The starting design was a 119-residue nanobody that lay with all three CDRs and part of its framework against a SmpA/OmlA domain-containing lipoprotein from Mucilaginibacter. All structures and binding outcomes described here were computed, and none was measured.

Target sequence: MSNSRFKWFFIVIAFIALGVSGCKNKQPFTPKGWNDGDGMDYPKRYMMVDDLLATHKLKGMTYKQVVQLLKYPQRNSFTDRSFYYDITRKMNGGDTAYFKGLLFKLNADSIVTEVKVFEKEGKKK

Starting nanobody: EVQLVESGGGLVQPGGSLRLSCAASGFTLSEYFMSWVRQAPGKGLEWIGRIVTDGGTDYNPSLQSLVTISRDNSKNTLYLQMNSLRAEDTATYYCARYGVESLGPFDYWGQGTTVTVSS

The predicted pose of the binder on its target:
């Protein structure tokens, strides 16, 4: 009975090691890689977003400064003074099942006051 | 109700120019990001470009020198100017409105207008 607890402990360690190998999909932010896409999907953004947030102080930028760095966002809310860059989209039967975006909020002077990752799930229809 | 109606398609000769129109109703065009998208026969969708709420544009890099997107807010109408047309530009052209709170990029599409470039 005590030997089976050692067996499970080894299995847990092996999973942790495999999970560390998955982190090789991260890469540094570059404006070129961020905008490498077809206008609807941007396949490299999920690899770069953590580095973008770690290496750039986005809060306090003006809207124009954000656009100079990242180019135009994919979505905006006119009444909410917010805009999004699409990071990841997953489809289910032609409908979007999952969305991940980088949300920016602006104050009245068009200065960024909040930057956060935003996630939304749809249910299968 | 939101409607988008494309027009101005037809037959053009290679090297020719064409302007497509998209008449919008049920919403104010300048309050939304708007896009042109095309689909060649037997092919997937290809994004052409968009116009954002402040009037700025960005384009598919492969088409940037051939196309211009504009709008006339007084007519609530979106335009696509195409120049130096080639046979590979034969497609159905759609205007689409970017969604604000939708899960997908576009929440409404037009019926499309067909452009044929005869070789």
């Amino acid at each position: 009975m005590s030997n089976s607890r050692f067996k499970w402990f080894f299995i847990v360690i092996a999973f942790i090691a495999l999970g560390v190998s998955g982190c090789k999909n991260k890469q540094p932010f570059t404006p070129k890689g961020w905008n490498d896409g077809d206008g609807m999907d941007y396949p490299k953004r999920y690899m770069m977003v953590d580095d973008l947030l770690a290496t750039h102080k986005l809060k306090g930028m003006t809207y124009k400064q954000v656009v100079q760095l990242l180019k135009y966002p994919q979505r905006n809310s006119f009444t909410d003074r917010s805009f999004y860059y699409d990071i990841t989209r997953k489809m289910n039967g032609g409908d979007t099942a999952y969305f991940k975006g980088l949300l920016f909020k602006l104050n009245a002077d068009s200065i960024v006051t909040e930057v956060k990752v935003f996630e939304k799930e749809g249910k299968k229809k | 109700e939101v409607q988008l109606v494309e027009s101005g398609g037809g037959l053009v000769q290679p090297g020719g120019s064409l302007r497509l129109s998209c008449a919008a109703s049920g919403f104010t065009l300048s309050e939304y990001f708007m896009s042109w998208v095309r689909q060649a026969p037997g092919k997937g969708l290809e994004w052409i470009g968009r116009i954002v709420t402040d009037g700025g544009t960005d384009y598919n890099p492969s088409l940037q020198s051939l196309v211009t997107i504009s709008r006339d807010n007084s007519k609530n109408t979106l335009y696509l100017q195409m120049n130096s047309l080639r046979a590979e530009d034969t497609a159905t052209y759609y205007c689409a409105r970017y969604g604000v709170e939708s899960l997908g990029p576009f929440d409404y599409w037009g019926q499309g207008t067909t452009v044929t470039v005869s070789s």

Residues are numbered sequentially along each chain, not by an antibody scheme, and belong to the binder unless assigned to the target. F33 of CDR1 covered the target stretch from P73 to N76. In CDR2, R50, V52 and D58 gathered around target Y72, with R50 hydrogen-bonded to the backbone of target Y72 and P73. CDR3 held target R75 through its backbone and extended to target R89, T96 and K120, while framework L45 and W47 joined F106 around target M40. Each step was made on, and compared with, the best design up to that point, termed the parent sequence.

When F33S was made in CDR1, predicted binding went up. The phenyl ring had rested on target P73 through N76, whereas the small serine formed a hydrogen bond to target N76. R50 also changed partners, leaving target Y72 and P73 to bond with target Y42 and the backbone of target G39. These polar contacts may have outweighed the lost packing. F33S was carried forward.

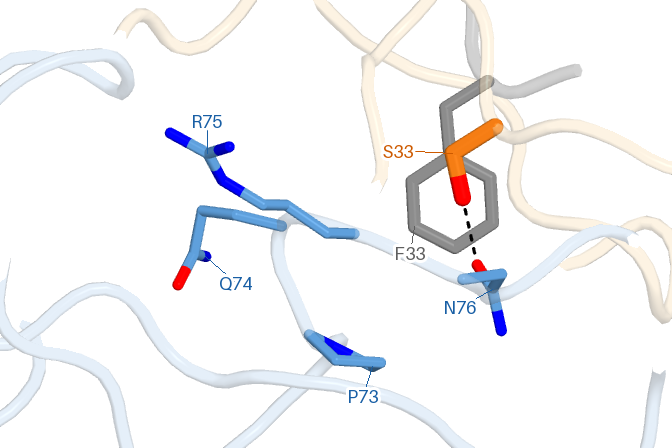
F33S beside target P73 to N76, with the old side chain in gray, the new one in orange and target residues in blue. These views use one predicted model apiece and draw its polar contacts as dashes; a bond that most other predictions lack is treated as absent in the text.

After L103R in CDR3, the modelled interface was plausibly as stable as before. Leucine had lain against target T96, K120, E121 and G122, while arginine only grazed target M91 and G94 to T96. Backbone bonds from E101 and S102 to target K120 and R75 disappeared, perhaps offset by a new S102 bond to target T96 and by F106 meeting target M40. The parent sequence was kept.

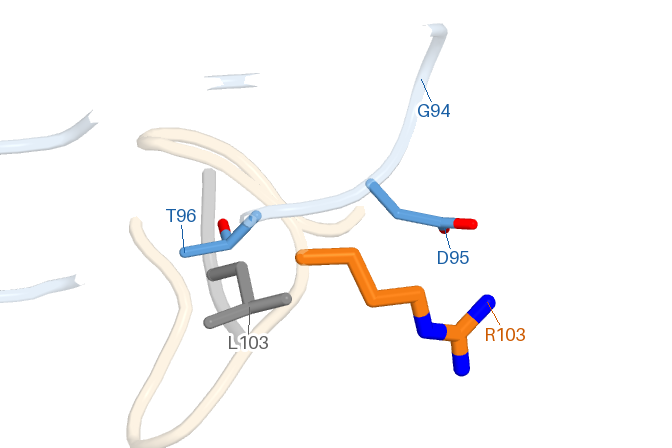
L103R near target G94, D95 and T96, with the old binder laid onto the new pose.

G56D, in CDR2, seemed to diminish predicted affinity sharply. Glycine had made only glancing contact with target Y72, and the variant could not be placed reliably, so its contacts offered no explanation. The loop may have needed the small size or backbone freedom of glycine. The substitution was discarded.

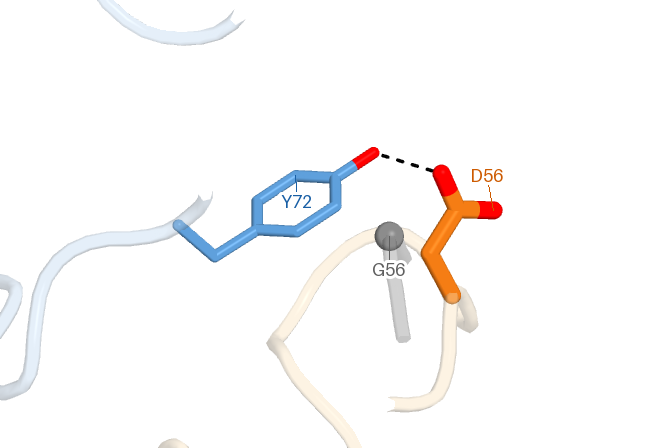
G56D shown with target Y72.

With G56I/T57R, computed binding went down. Both original residues had sat at the fringe of target Y72, and no dependable arrangement emerged for their replacements. The result was compatible with a preference for glycine at position 56, although the added arginine could also have contributed. Neither substitution was retained.

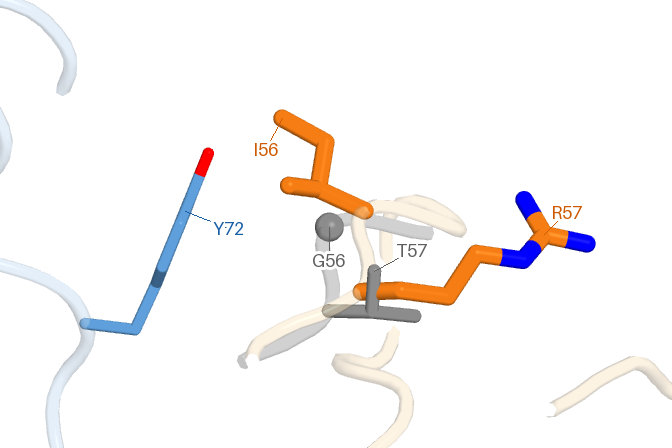
G56I/T57R shown with target Y72.

Following Y32F/G104L, in CDR1 and CDR3, the predicted interface appeared about as stable as before. Without its hydroxyl, residue 32 loosened against target F78. Residue 104 still bonded to target R75, an interaction that used the backbone and survived the larger side chain. S33 and E101 lost their bonds to target N76 and K120, while L103 gained contacts with target R89 and F99, suggesting a roughly even exchange. The parent sequence stood.

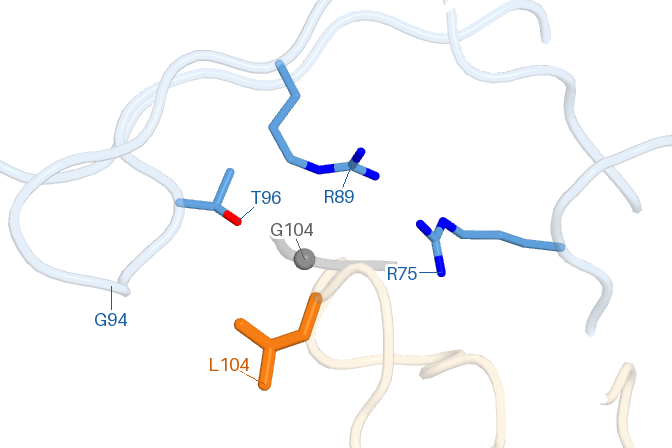
G104L among target R75, R89, G94 and T96.

V100M/P105E, both in CDR3, appeared to reduce the expected affinity. Valine had rested on target S77 and Y84, and proline on target R89. Although glutamate might in principle pair with that arginine, the variant had no well-defined binding position. Loss of proline's restraint on the loop was one possible cause, inseparable here from the longer methionine. The pair was dropped.

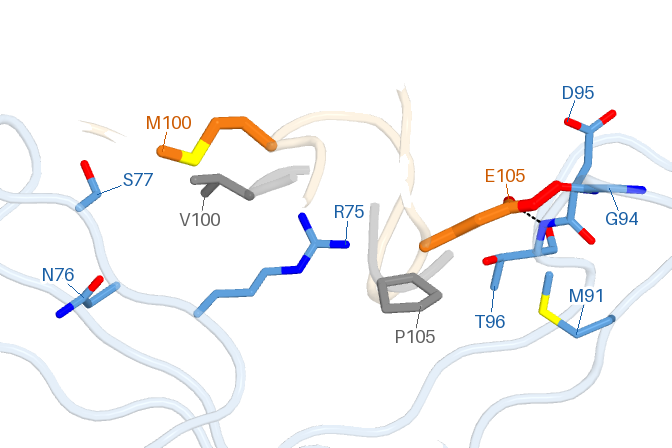
V100M/P105E with target R75 to S77, M91 and G94 to T96.

When S30R/Y98L was introduced, predicted binding rose. In CDR1, serine had had no steady partner, and arginine merely brushed target F78. In CDR3, leucine kept the tyrosine's contact with target Q74 but not that with target R75. Further along, L103 exchanged target E121 and G122 for target F99, F106 settled on target M40, and E101 lost its bond to target K120. The smaller residue at 98 may have let the loop seat better, but neither substitution was tested alone. Both entered the parent sequence alongside F33S.

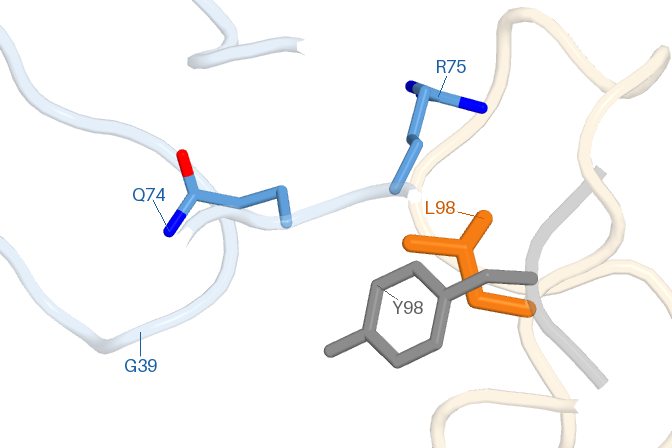
Y98L beside target G39, Q74 and R75.

The modelled interface after L98E/G104S was plausibly far less stable. Glutamate only skimmed target Q74 and R75, where leucine had packed against the glutamine. Serine preserved the backbone bond from position 104 to target R75. Since that position had already accommodated leucine, a poorly compensated charge at 98 seemed the likelier cause, though this was not isolated. The variant was set aside.

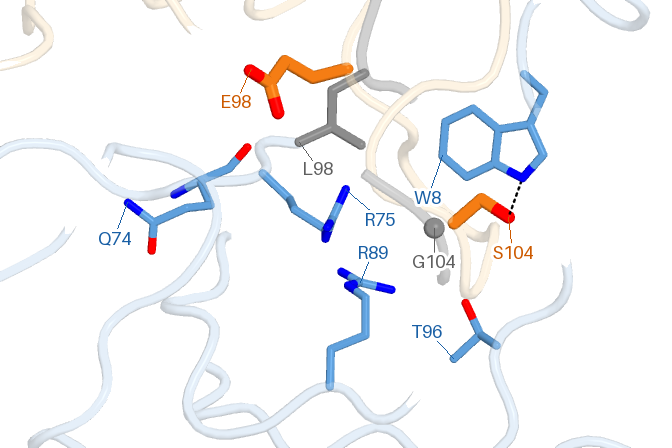
L98E/G104S near target Q74, R75, R89 and T96, with the old binder laid onto the new pose.

V100I seemed to leave predicted affinity intact. In this parent sequence valine lightly touched target R75, and isoleucine, one carbon larger, packed against both target R75 and Y84. The closer contact brought no evident advantage, and valine was retained.

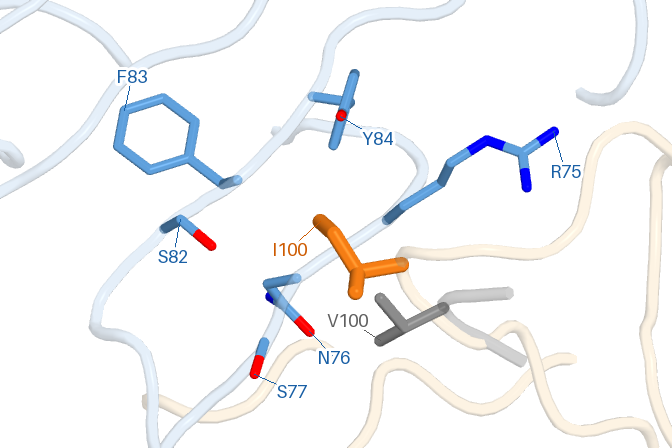
V100I with target R75 to S77 and S82 to Y84.

On making D58I/P105D, computed binding fell. In CDR2, aspartate had lain against target Y72, whereas isoleucine made only marginal contact with target Y42 and Y72. At position 105, proline's packing on target M40 and R89 gave way to a hydrogen bond with target T96. R50 also traded its bond to target Y42 for one to the backbone of target P73, and E101 approached the like-charged target D80. Lost packing and charge repulsion may both have counted against the pair, which was not kept.

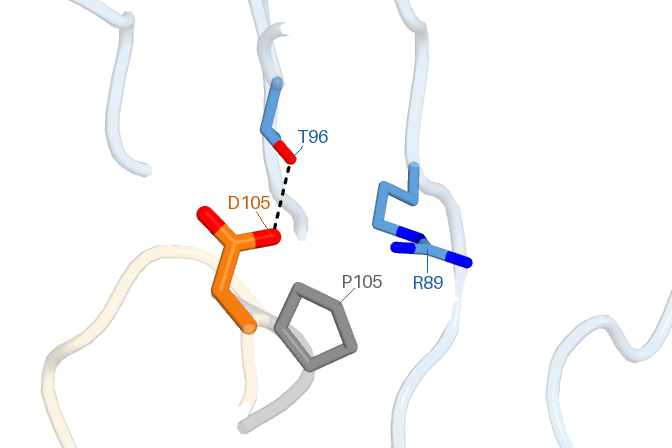
P105D beside target R89 and T96, with the old binder laid onto the new pose.

With G99T in CDR3, the interface was predicted to be about as stable as before. Threonine maintained the backbone bond that glycine had made to target R75. Its neighbours adjusted, V100 closing on target R75 as L98 withdrew from target Q74. The parent sequence was unchanged.

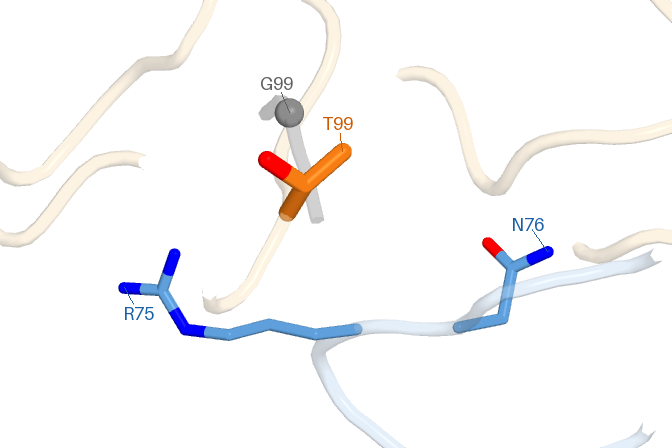
G99T beside target R75 and N76.

S102H/P105D seemed to lower the modelled affinity greatly. S102 had offered a backbone bond to target R75, and P105 had fitted against target M40 and R89. The placement of the variant was too uncertain to show what replaced these contacts. Removing the proline again accompanied a decline, although histidine may have added to it. Both substitutions were rejected.

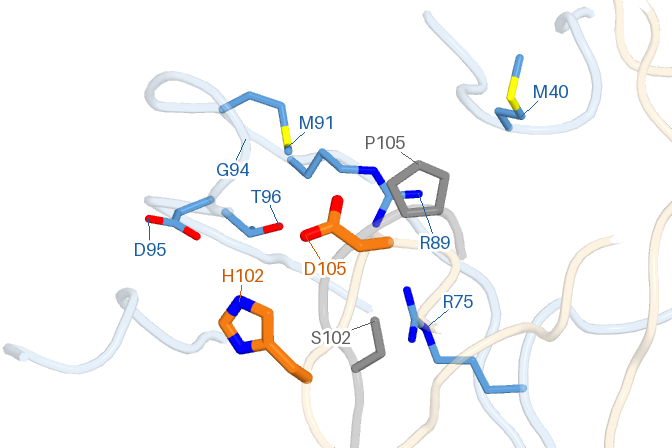
S102H/P105D near target M40, R75, R89 and T96, with the variant laid onto the earlier design's pose.

When G56A/S102W was made, predicted binding dropped steeply. Alanine sat more closely on target Y72 than glycine had. Tryptophan spread across target T96, F99, F118 and K120 to G122, but the backbone bond at 102 moved from target R75 to target R89, and L103 lost its hold on target F99 and K120. The large ring may have displaced useful interactions, or CDR2 may again have suffered without its glycine. Despite the added contact, the pair was discarded.

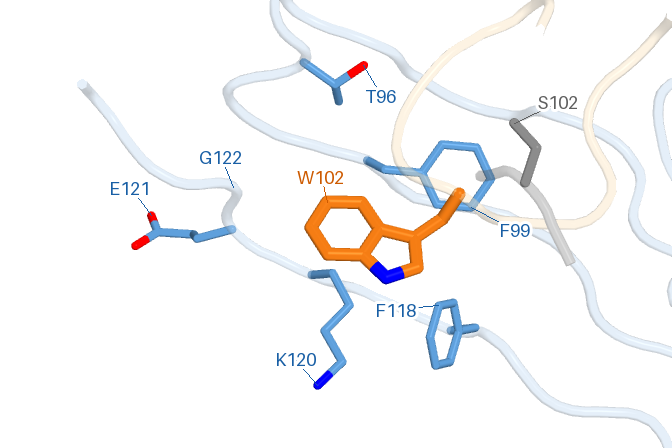
S102W with target T96, F99, F118 and K120 to G122, with the old binder laid onto the new pose.

After R50N in CDR2, the computed interface looked much less stable. Arginine had bridged target Y42 and the backbone of target G39, and without it no reliable binding position was found. Asparagine can also donate hydrogen bonds, but it is neutral and was probably too short to span this site. R50 was retained.

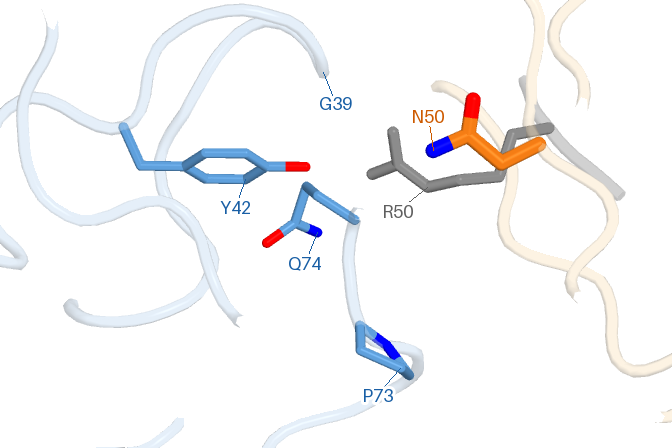
R50N among target G39, Y42, P73 and Q74.

S33F/L98Y, which restored the starting residues at both positions, appeared to diminish predicted affinity. Serine had by then only grazed target Q74 and N76, and phenylalanine again covered target P73 to N76. Tyrosine, like leucine, met target Q74. However, R50 switched from the backbone of target G39 to that of target P73, G99 lost its bond to target R75, and L103 left target F99. The aromatic residues, singly or together, may have shifted the loops unfavourably. The parent sequence was kept.

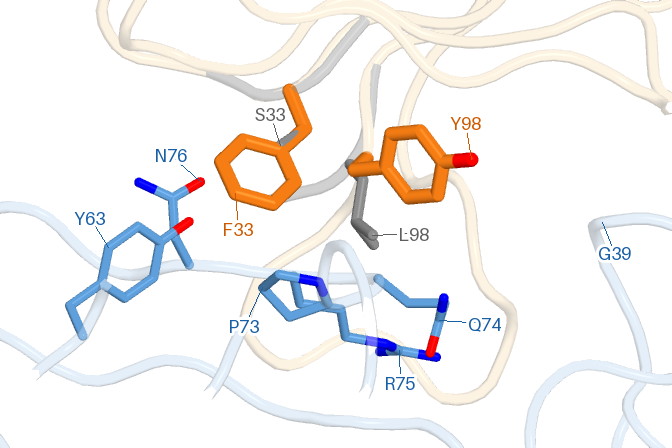
S33F/L98Y near target G39, Y63 and P73 to N76, with the old binder laid onto the new pose.

With D54Y in CDR2, expected binding went up. Aspartate had lightly touched target Y63 and Y72, and tyrosine made similarly faint contact with target F78 and R81, so the local contacts explained little. The benefit may have been indirect, since S33 gained a hydrogen bond to the backbone of target Q74 and V100 came to rest on target N76. D54Y was carried forward.

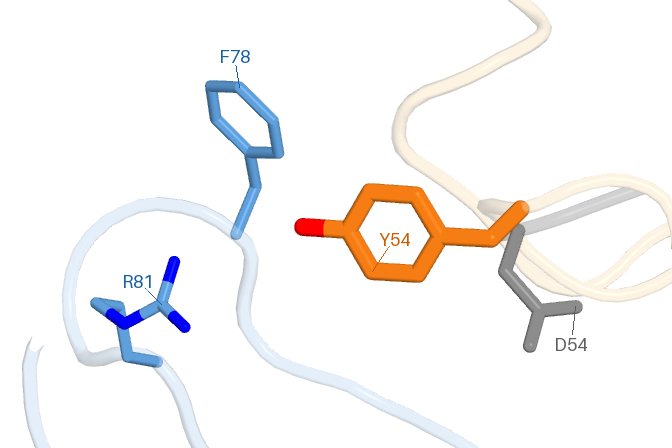
D54Y beside target F78 and R81, with the old binder laid onto the new pose.

The modelled interface after S33F/L103G was plausibly more stable. Phenylalanine replaced serine's bond to target Q74 with packing on target P73, R75, N76 and F83, and bonded through its backbone to target N76. Glycine gave up leucine's contacts with target T96, F99, K120 and G122 but kept the backbone bond to target R89. New hydrogen bonds joined R50 to target P73, G104 to target T96, and the backbones of L98 and target N76, although T53 and V100 lost contact with that asparagine. A more flexible CDR3 may have let the ring and the loop fit together. F33 had fared differently alongside Y98, L103 and D54, so its value probably depended on context, and neither substitution could be credited alone. Both were kept.

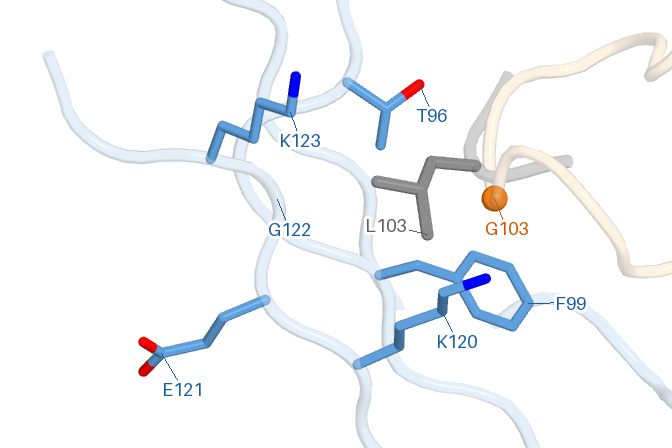
L103G with target T96, F99 and K120 to K123.

The best design overall was therefore S30R/D54Y/Y98L/L103G, with position 33 returned to phenylalanine. It was predicted to bind far better than the starting nanobody, and its interface was modelled with confidence.

Final nanobody: EVQLVESGGGLVQPGGSLRLSCAASGFTLREYFMSWVRQAPGKGLEWIGRIVTYGGTDYNPSLQSLVTISRDNSKNTLYLQMNSLRAEDTATYYCARLGVESGGPFDYWGQGTTVTVSS

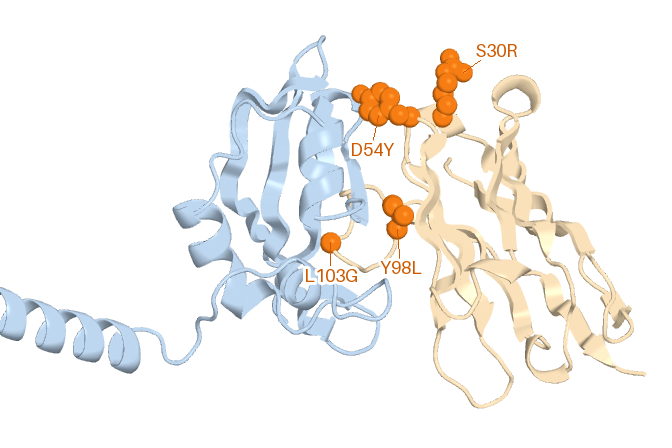
The whole final complex, with the target in pale blue, the binder in pale orange and side chains that differ from the start as orange spheres.

Taken together, the predictions favoured a binder that gripped the target segment from Y72 to N76, largely through hydrogen bonds. Target R75 was held by the backbone of G99, G104 and P105, and target N76 by that of E31, F33 and L98. A long, positively charged donor was preferred at position 50, where arginine reached target G39, Y42 and P73. Hydrophobic L45, W47 and F106 surrounded target M40, and V52 and D58 lay against target Y72, although of these only D58 was varied. The best combination placed leucine at 98, phenylalanine at 33 together with glycine at 103, and tyrosine at 54, which finally rested on target Y63. Serine had also served at 33 in other contexts.

Threonine at 99 and isoleucine at 100 were tolerated without predicted gain. The predictions most clearly disfavoured asparagine in place of R50 and aspartate in place of G56. On the weaker evidence of paired substitutions, they also argued against other replacements for G56, acidic residues at 98 or in place of P105, and bulky rings at 102. On this target, they appeared to reward a well-seated CDR3 backbone more than additional side-chain bulk.